# Designing a minibinder for a thioesterase domain-containing protein

The target is a thioesterase domain-containing protein from Alphaproteobacteria.

Target sequence: MTMNVPEGFREFPGSMGFVEITGPLMIKKMDSDAYLGLRIEPRHCNPANICHGGMLMTFADMQLGVGAQALAGFRMFLPTVQMSCDFVAPAPIGAWLEGRTQLVKQTRSLIFANCILTADDKTVFSCSGIMKIPSGKGSFSNVVLPSKS

Starting binder sequence: MLEEITKILKEIYRTAQKIGDPEVSMDMANKAIEFAMYYLDNTEELEKNPKAAKELKKELEDFLEKVKKLERALQ

Folding the sequences together gives this model.
């Protein structure tokens, strides 16, 4: 049986720039959480066909962002201030890489969160992260959006 | 229809990235994040309601047009 994209995942619409090059990223959005997913391909790997540590860091950084947005209700880009990472097992080529975020604490200006990555349901990476809650409004922040319902 | 919405959202992000003013670029990206989260939160309803999906698609197309104008103006 060939493993495909797991049920509930769809293409991540937040692709741009560096994220787009690392794709195709998938996302599963639940009521108050979000999981990123990626099928590990040769371009993500080192010469031993194991997902590069830097790719895991990039994926985890994005997972922290989308997870914080979903768990804490932020609808804006959240710059990363710090990541502390543990690479706990190899993530081999062909595996389904998937992320989880746990919100640790939210202050007025900072979000503290943990992220765990699995490859085919086996933990391969963990990190703690600190993200900035932007305080400023840009001069062009007055763009009107359609109201909900 | 949902594949079309995803494609438009990605084009919005790409176009916003090309805006030469970083504050405006970020503002447009943040608005796109709001649309993307709405879309992701409502995929089941949008699948069952073609009228709602068409309305969202129209709103996104209008927003993309605005972002394209800003890209030209703020190279």
């Amino acid at each position: 049986m060939t493993m495909n994209v797991p049920e509930g995942f769809r293409e991540f619409p937040g692709s741009m720039g560096f994220v787009e090059i690392t794709g195709p990223l998938m996302i599963k959005k639940m009521d108050s959480d979000a999981y990123l997913g990626l099928r590990i391909e040769p371009r993500h790997c080192n010469p031993a066909n194991i997902c590069h540590g830097g790719m895991l860091m990039t994926f985890a950084d994005m997972q922290l962002g989308v997870g914080a947005q979903a768990l804490a209700g932020f609808r804006m880009f959240l710059p990363t201030v710090q990541m502390s990472c543990d690479f706990v097992a190899p993530a081999p080529i062909g595996a389904w890489l998937e992320g989880r975020t746990q919100l640790v604490k939210q202050t007025r200006s900072l979000i503290f969160a943990n992220c765990i990555l699995t490859a085919d349901d086996k933990t391969v990476f963990s990190c703690s992260g600190i993200m900035k809650i932007p305080s400023g409004k840009g001069s062009f922040s007055n763009v009107v959006l359609p109201s909900k319902s | 229809m949902l594949e079309e919405i995803t494609k438009i959202l990605k084009e919005i992000y790409r176009t916003a990235q090309k805006i030469g003013d970083p504050e405006v670029s970020m503002d447009m990206a943040n608005k796109a994040i709001e649309f993307a989260m709405y879309y992701l939160d409502n995929t089941e309803e949008l699948e069952k309601n073609p009228k709602a999906a068409k309305e969202l698609k129209k709103e996104l197309e209008d927003f993309l047009e605005k972002v394209k104008k800003l890209e030209r103006a703020l190279q």

Every structure and outcome here is a computed prediction, with no measured affinity behind it.

## Contacts across the binder's three helices

Q: In the starting design, our first baseline, E59 on binder helix 3 rests against target P146. What does reversing its charge with E59K do?

A: Predicted affinity stays about the same, so the baseline stands. K59 makes no lasting contact, and binder V24 and K31 lose touch with target F140 and L145, respectively. These contacts appear dispensable.

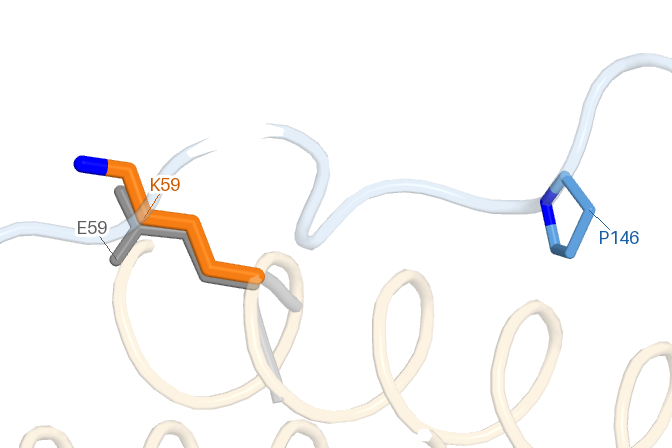
E59K beside target P146, with the old side chain in gray, the new one in orange and the target in blue. Here and below, any dashes link polar atoms that lie close in one sampled model; the text follows the consensus of the predictions, so the two can differ.

Q: On binder helix 2, M37 lies against target Q69 and R75, and T43 against target R10. What happens when both change along with E59, in M37F/T43L/E59K?

A: This mutant is predicted to strengthen binding and becomes the baseline. F37 keeps methionine's partners and adds target K29 and A70, L43 stays on R10, and K59 remains free. The broad ring may fill its site better, although the substitutions arrive together and none can take the credit alone.

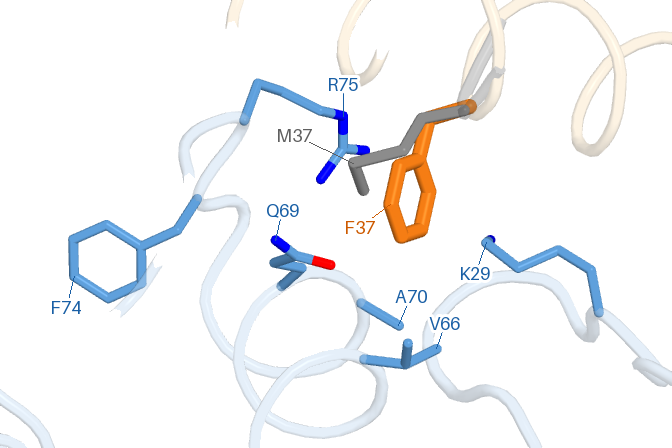
M37F among target K29, V66, Q69, A70, F74 and R75.

Q: R14 on binder helix 1 forms a salt bridge with target E20. How does R14H fare?

A: Predicted binding is essentially unchanged, and the baseline keeps arginine. H14 hydrogen-bonds to E20, suggesting that a polar partner serves here about as well as a fully charged one.

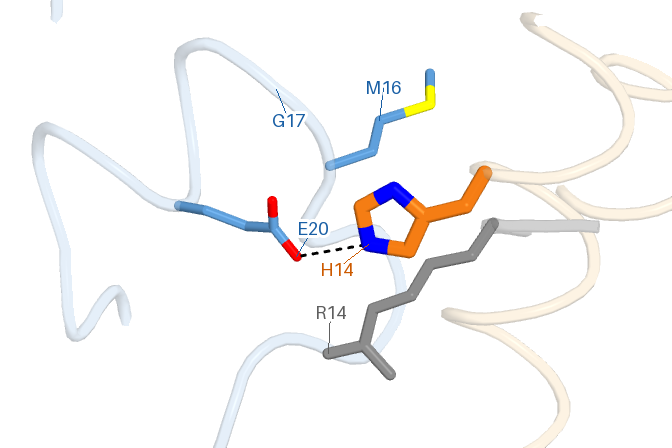
R14H near target M16, G17 and E20.

Q: Binder L9 on helix 1 touches target P13. On helix 2, binder E23 grazes target K137, and binder F37 sits among target K29, Q69, A70 and R75. What follows from L9V/E23R/F37A?

A: Predicted affinity falls sharply. V9 still reaches P13 and R23 finds no regular partner, while A37 retains only R75. Cutting the ring back to a methyl group plausibly leaves a gap, though the other substitutions may contribute.

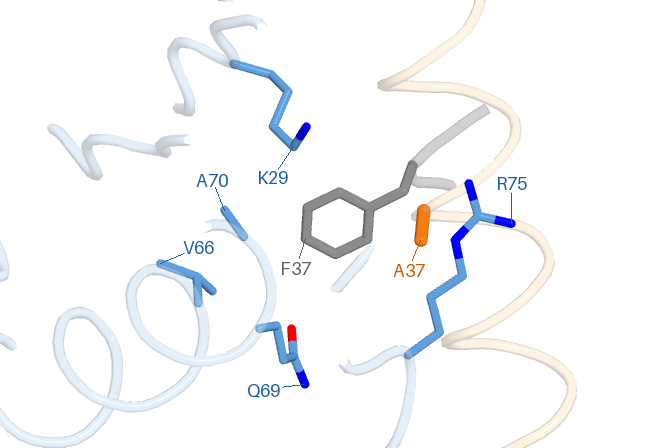
F37A with target K29, V66, Q69, A70 and R75.

Q: What if binder E23, which only brushes target K137, turns hydrophobic in E23L?

A: There is little change in predicted affinity, and the substitution is not kept. L23 and binder D27 both gain contact with target F140, a reminder that added contacts need not improve a design.

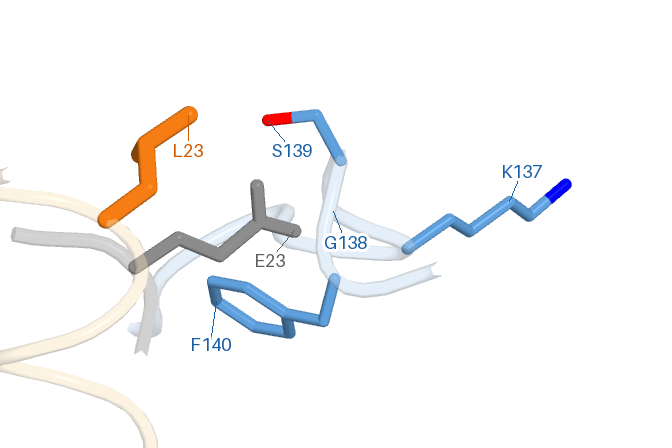
E23L beside target K137, G138, S139 and F140.

Q: V67 on binder helix 3 has no consistent contact with the target. What is the effect of V67A?

A: Predicted affinity rises, and V67A joins M37F/T43L/E59K in the baseline. A67 does not engage the target either. Elsewhere, binder K10 switches its salt bridge from target E11 to E20 and meets target G14, while binder D27 reaches target G138. Binder T6 and L9 let go of target E11 and P13, respectively. A smaller side chain might let the helices settle differently, but no direct contact explains the gain.

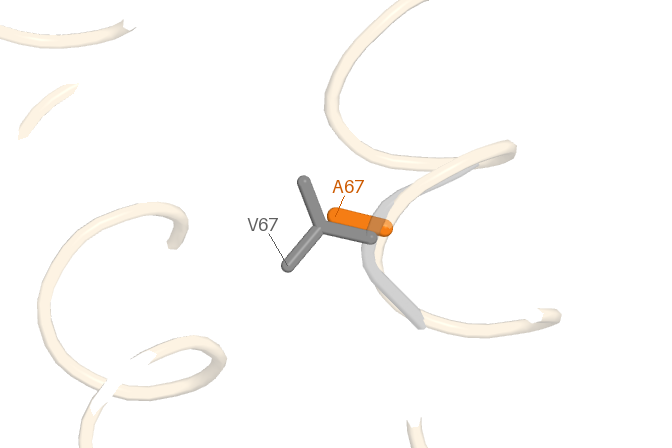
V67A, with the old binder overlaid on the new pose and no target residue close enough to draw.

## Helix 2 and its neighbors

Q: Binder K31 on helix 2 lies along target F140 and V143 and hydrogen-bonds to their backbone. What does K31L do?

A: It is predicted to weaken binding. L31 merely skims target L145. Leucine has no amino group on its side chain to offer backbone carbonyls, so the binder probably loses part of its grip on this target loop.

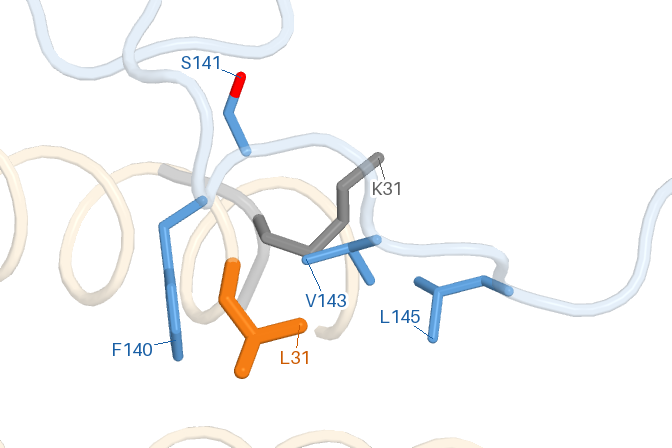
K31L with target F140, S141, V143 and L145.

Q: Binder F37 occupies the site around target Q69, binder Y39 touches target P13, and L70 on binder helix 3 meets target F140. How does F37H/Y39F/L70F compare with the baseline?

A: Its predicted affinity is much lower. H37 hydrogen-bonds to Q69 and keeps target R75, but loses K29 and A70. F39 hardly reaches P13, while F70 stays on F140. A smaller, more polar ring at 37 may cover the site less well, though its effect cannot be separated from the others.

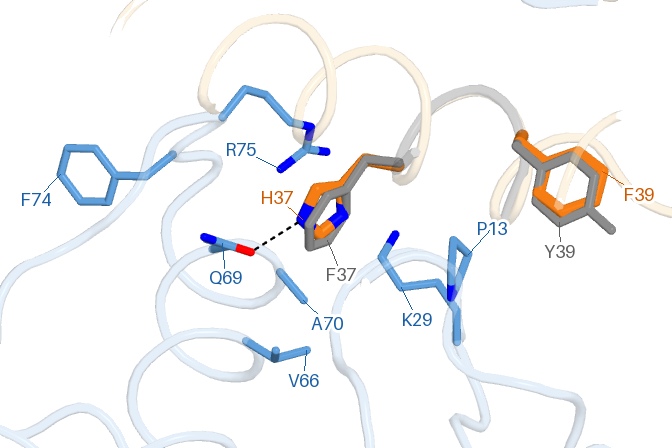
F37H and Y39F with target P13, K29, V66, Q69, A70, F74 and R75.

Q: Along binder helix 2, A36 grazes target P13, D41 forms salt bridges with target K29 and R75, and E45 brushes target S149. What comes of A36E/D41A/E45Q?

A: Predicted affinity falls. E36 touches target F12 and P13 and hydrogen-bonds to the backbone of G14, while Q45 remains marginal. A41 cannot form salt bridges, and that loss may outweigh the new contacts, although fitting a charge at 36 could also be costly.

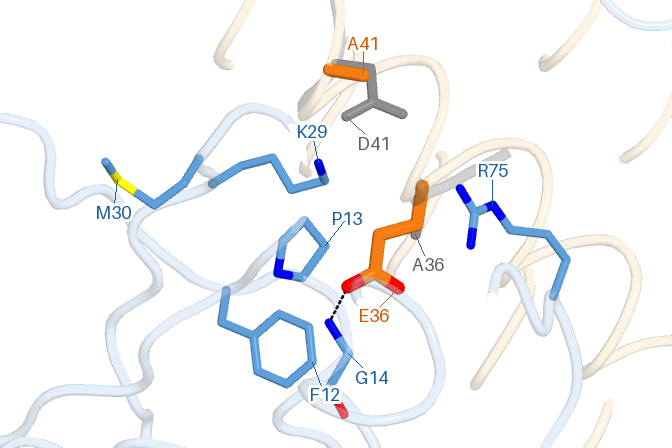
A36E and D41A near target F12, P13, G14, K29, M30 and R75.

Q: Binder E34 leans on target R75 and L145, and binder D41 pairs with target K29 and R75. In this baseline, binder K59 touches target L145 and P146 and hydrogen-bonds to the backbone of V144. What about E34L/D41G/K59A?

A: The mutant is predicted to weaken binding greatly. It cannot be placed reliably on the target, so its contacts are unknown. Removing these charged side chains could be responsible, as could putting flexible glycine into a helix.

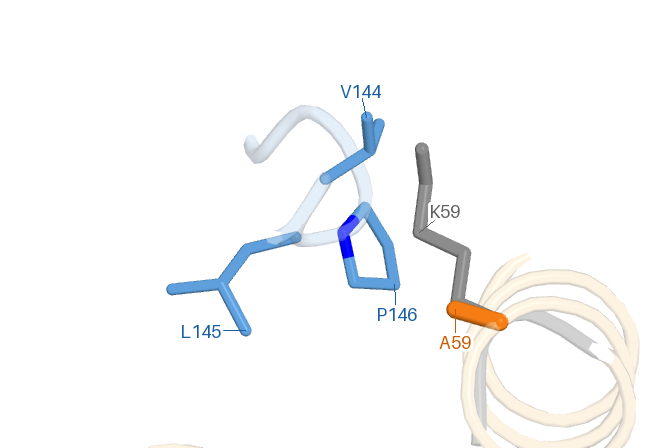
K59A with target V144, L145 and P146.

## The target loops around M16 and F140

Q: Y13 on binder helix 1 covers target G14 and M16. What happens with Y13V?

A: Weaker binding is predicted. V13 keeps M16 but not G14, and the salt bridge from binder K10 moves from target E20 back to E11. Valine is probably too short to span the loop as the flat ring does, and its branched shape is also less suited to a helix.

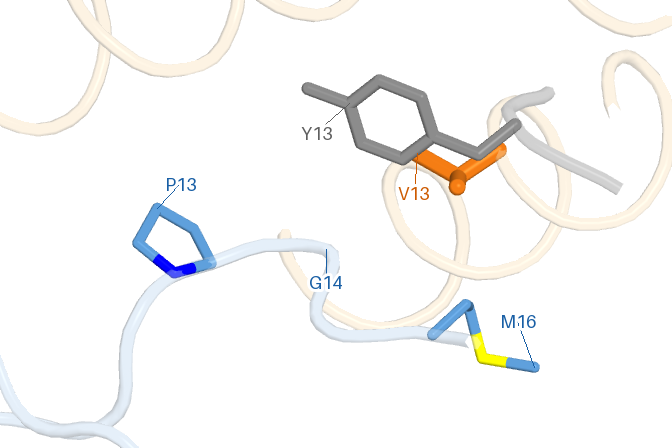
Y13V beside target P13, G14 and M16.

Q: F63 on binder helix 3 nestles against target F140 and V143. What does adding a hydroxyl with F63Y do?

A: Predicted affinity falls. Y63 keeps both partners and adds target S141, but binder D27 loses its hydrogen bond to the backbone of target S139, and binder K10 again trades target E20 for E11. The polar hydroxyl may sit poorly in this hydrophobic cluster and nudge the binder's position.

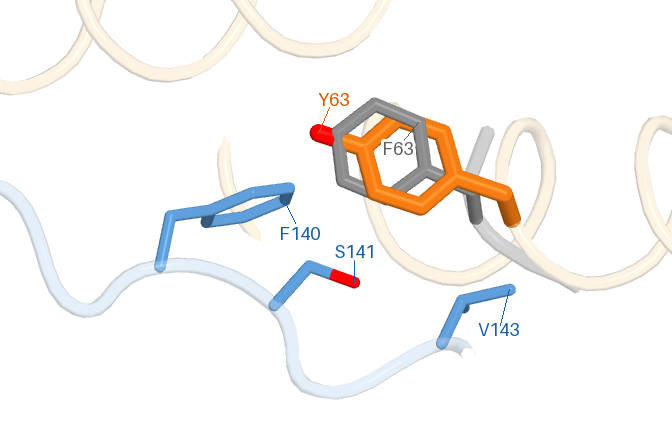
F63Y with target F140, S141 and V143.

Q: On binder helix 2, M26 touches target F77 and E45 skims target S149, while L70 on helix 3 meets target F140. How does M26F/E45W/L70E fare?

A: Predicted affinity falls steeply. F26 adds target P134, W45 lies along target P146, S147 and K148, and E70 remains against F140. The broader contact does not explain the loss. Pressing a carboxylate against a nonpolar ring is one possible cause, but none of these substitutions is tested alone.

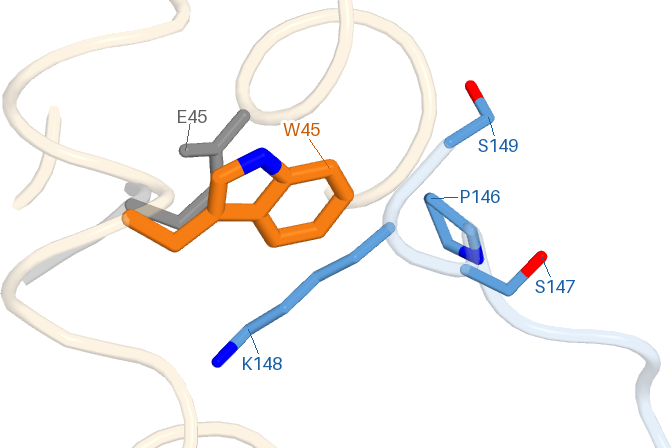
E45W along target P146, S147, K148 and S149.

## The patch around target Q69 and the loop at S139

Q: Binder F37 contacts target K29, Q69, A70 and R75. What does a hydroxyl do here, in F37Y?

A: Predicted affinity holds about level, and phenylalanine stays in the baseline. Y37 keeps K29, Q69 and R75, loses A70 and gains a hydrogen bond to Q69. This partly polar site seems to accommodate a hydroxyl while the large ring remains.

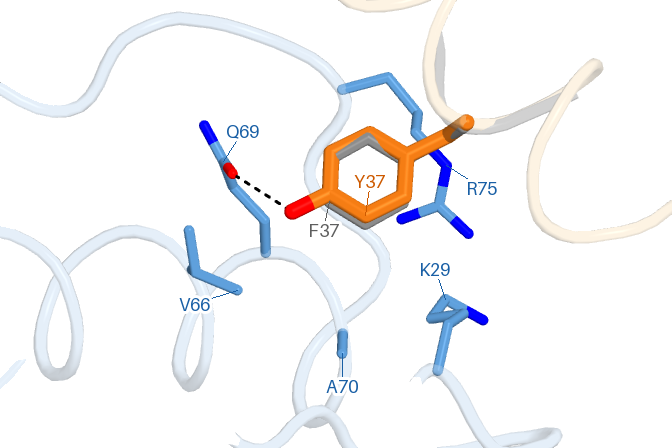
F37Y among target K29, V66, Q69, A70 and R75.

Q: D27 on binder helix 2 fits against target G138, S139 and F140, hydrogen-bonding to the backbone and side chain of S139. What results from D27H?

A: This single substitution is predicted to weaken binding severely. H27 retains only F140, the hydrogen bonds vanish, and neighboring binder M28 loses contact with F140. A compact carboxylate can accept hydrogen bonds from both a backbone amide and a serine hydroxyl, an arrangement that bulkier histidine apparently cannot reproduce.

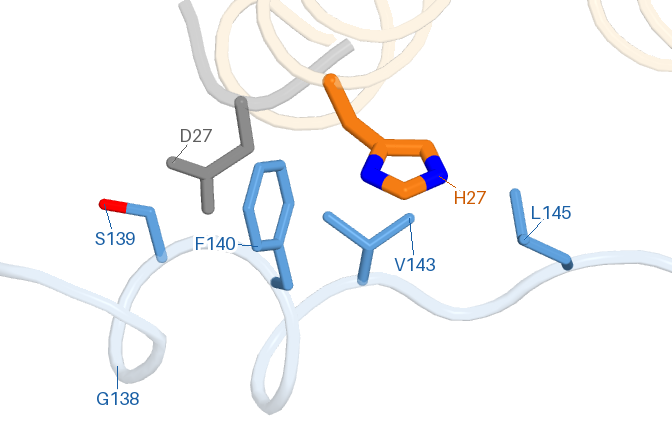
D27H with target G138, S139, F140, V143 and L145.

Q: Binder K31 and F63 both engage target F140 and V143, while binder F37 covers the patch around target Q69. What is the effect of K31G/F37V/F63W?

A: A large fall in affinity is predicted, and no dependable model of the complex emerges from which to read contacts. Glycine cannot supply lysine's hydrogen bonds, valine offers less surface than a ring, and tryptophan may crowd the target loop. Any of these could contribute.

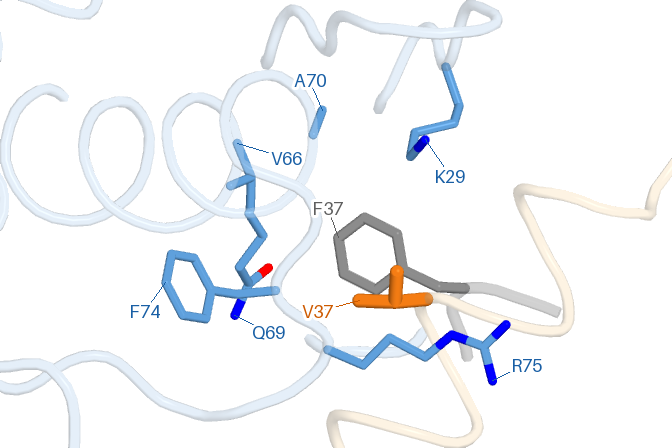
F37V with target K29, V66, Q69, A70, F74 and R75.

Q: On binder helix 2, I33 touches target R75, M76 and F77, and L40 touches target R10, P13, I27 and K29. Binder L70 rests on target F140. How does I33F/L40I/L70S compare?

A: Predicted affinity falls far below the baseline's. F33 keeps M76 but exchanges R75 and F77 for target F12 and Q69. I40 swaps R10 for F12, and S70 scarcely reaches F140. Binder K31 and K59 also lose hydrogen bonds to the backbone of target F140 and V144, respectively. Together, the substitutions may shift the binder and loosen its hold on that loop.

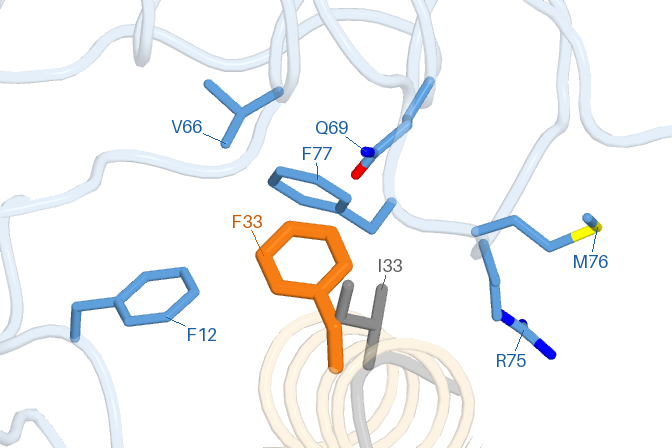
I33F among target F12, V66, Q69, R75, M76 and F77.

## The whole interface

The best design is M37F/T43L/E59K/V67A. It is predicted to bind far more strongly than the starting design, and its interface is modelled with confidence.

Final binder sequence: MLEEITKILKEIYRTAQKIGDPEVSMDMANKAIEFAFYYLDNLEELEKNPKAAKELKKKLEDFLEKAKKLERALQ

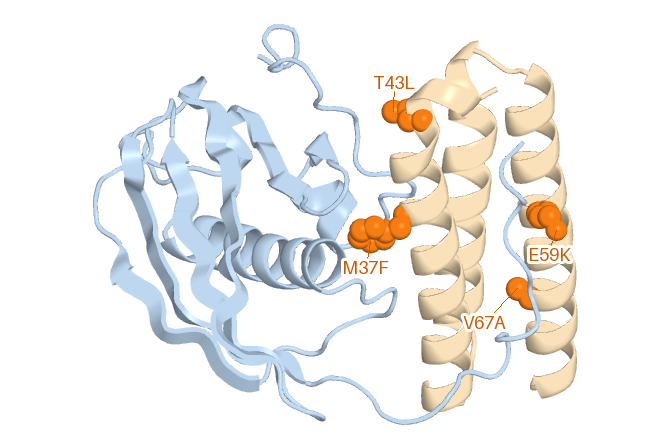
The final complex, with the target in pale blue, the binder in pale orange and the side chains that differ from the start as orange spheres.

The predictions favor a binder whose helix 2 carries most of the interface. Facing target K29, Q69 and R75, they favor a large aromatic ring at binder position 37, either phenylalanine or tyrosine, with an acid at 41 to meet the positive charges. Binder I33 and L40 supply the surrounding hydrophobic contacts. Mutants with alanine, valine or histidine at 37, or without D41, all have lower predicted affinity, though each carries other substitutions.

Along the target loop from G138 to P146, single substitutions give clearer guidance. The predictions favor a compact hydrogen-bond acceptor at binder position 27 (aspartate), a long donor at 31 (lysine) and a nonpolar ring at 63 (phenylalanine). Leucine at 70 looks worth keeping, on evidence from combined substitutions only. Across the interface, they favor the ring of binder Y13 against target G14 and M16, and away from it they prefer alanine to valine at 67. Binder positions 14 and 23 tolerate histidine and leucine, respectively.

What the predictions disfavor is stripping away hydrogen bonds to the target loop, shrinking the rings at binder positions 13 and 37, or making the binder's hydrophobic side chains beside target F140 more polar. Extra contacts elsewhere do not make up for those changes in these mutants.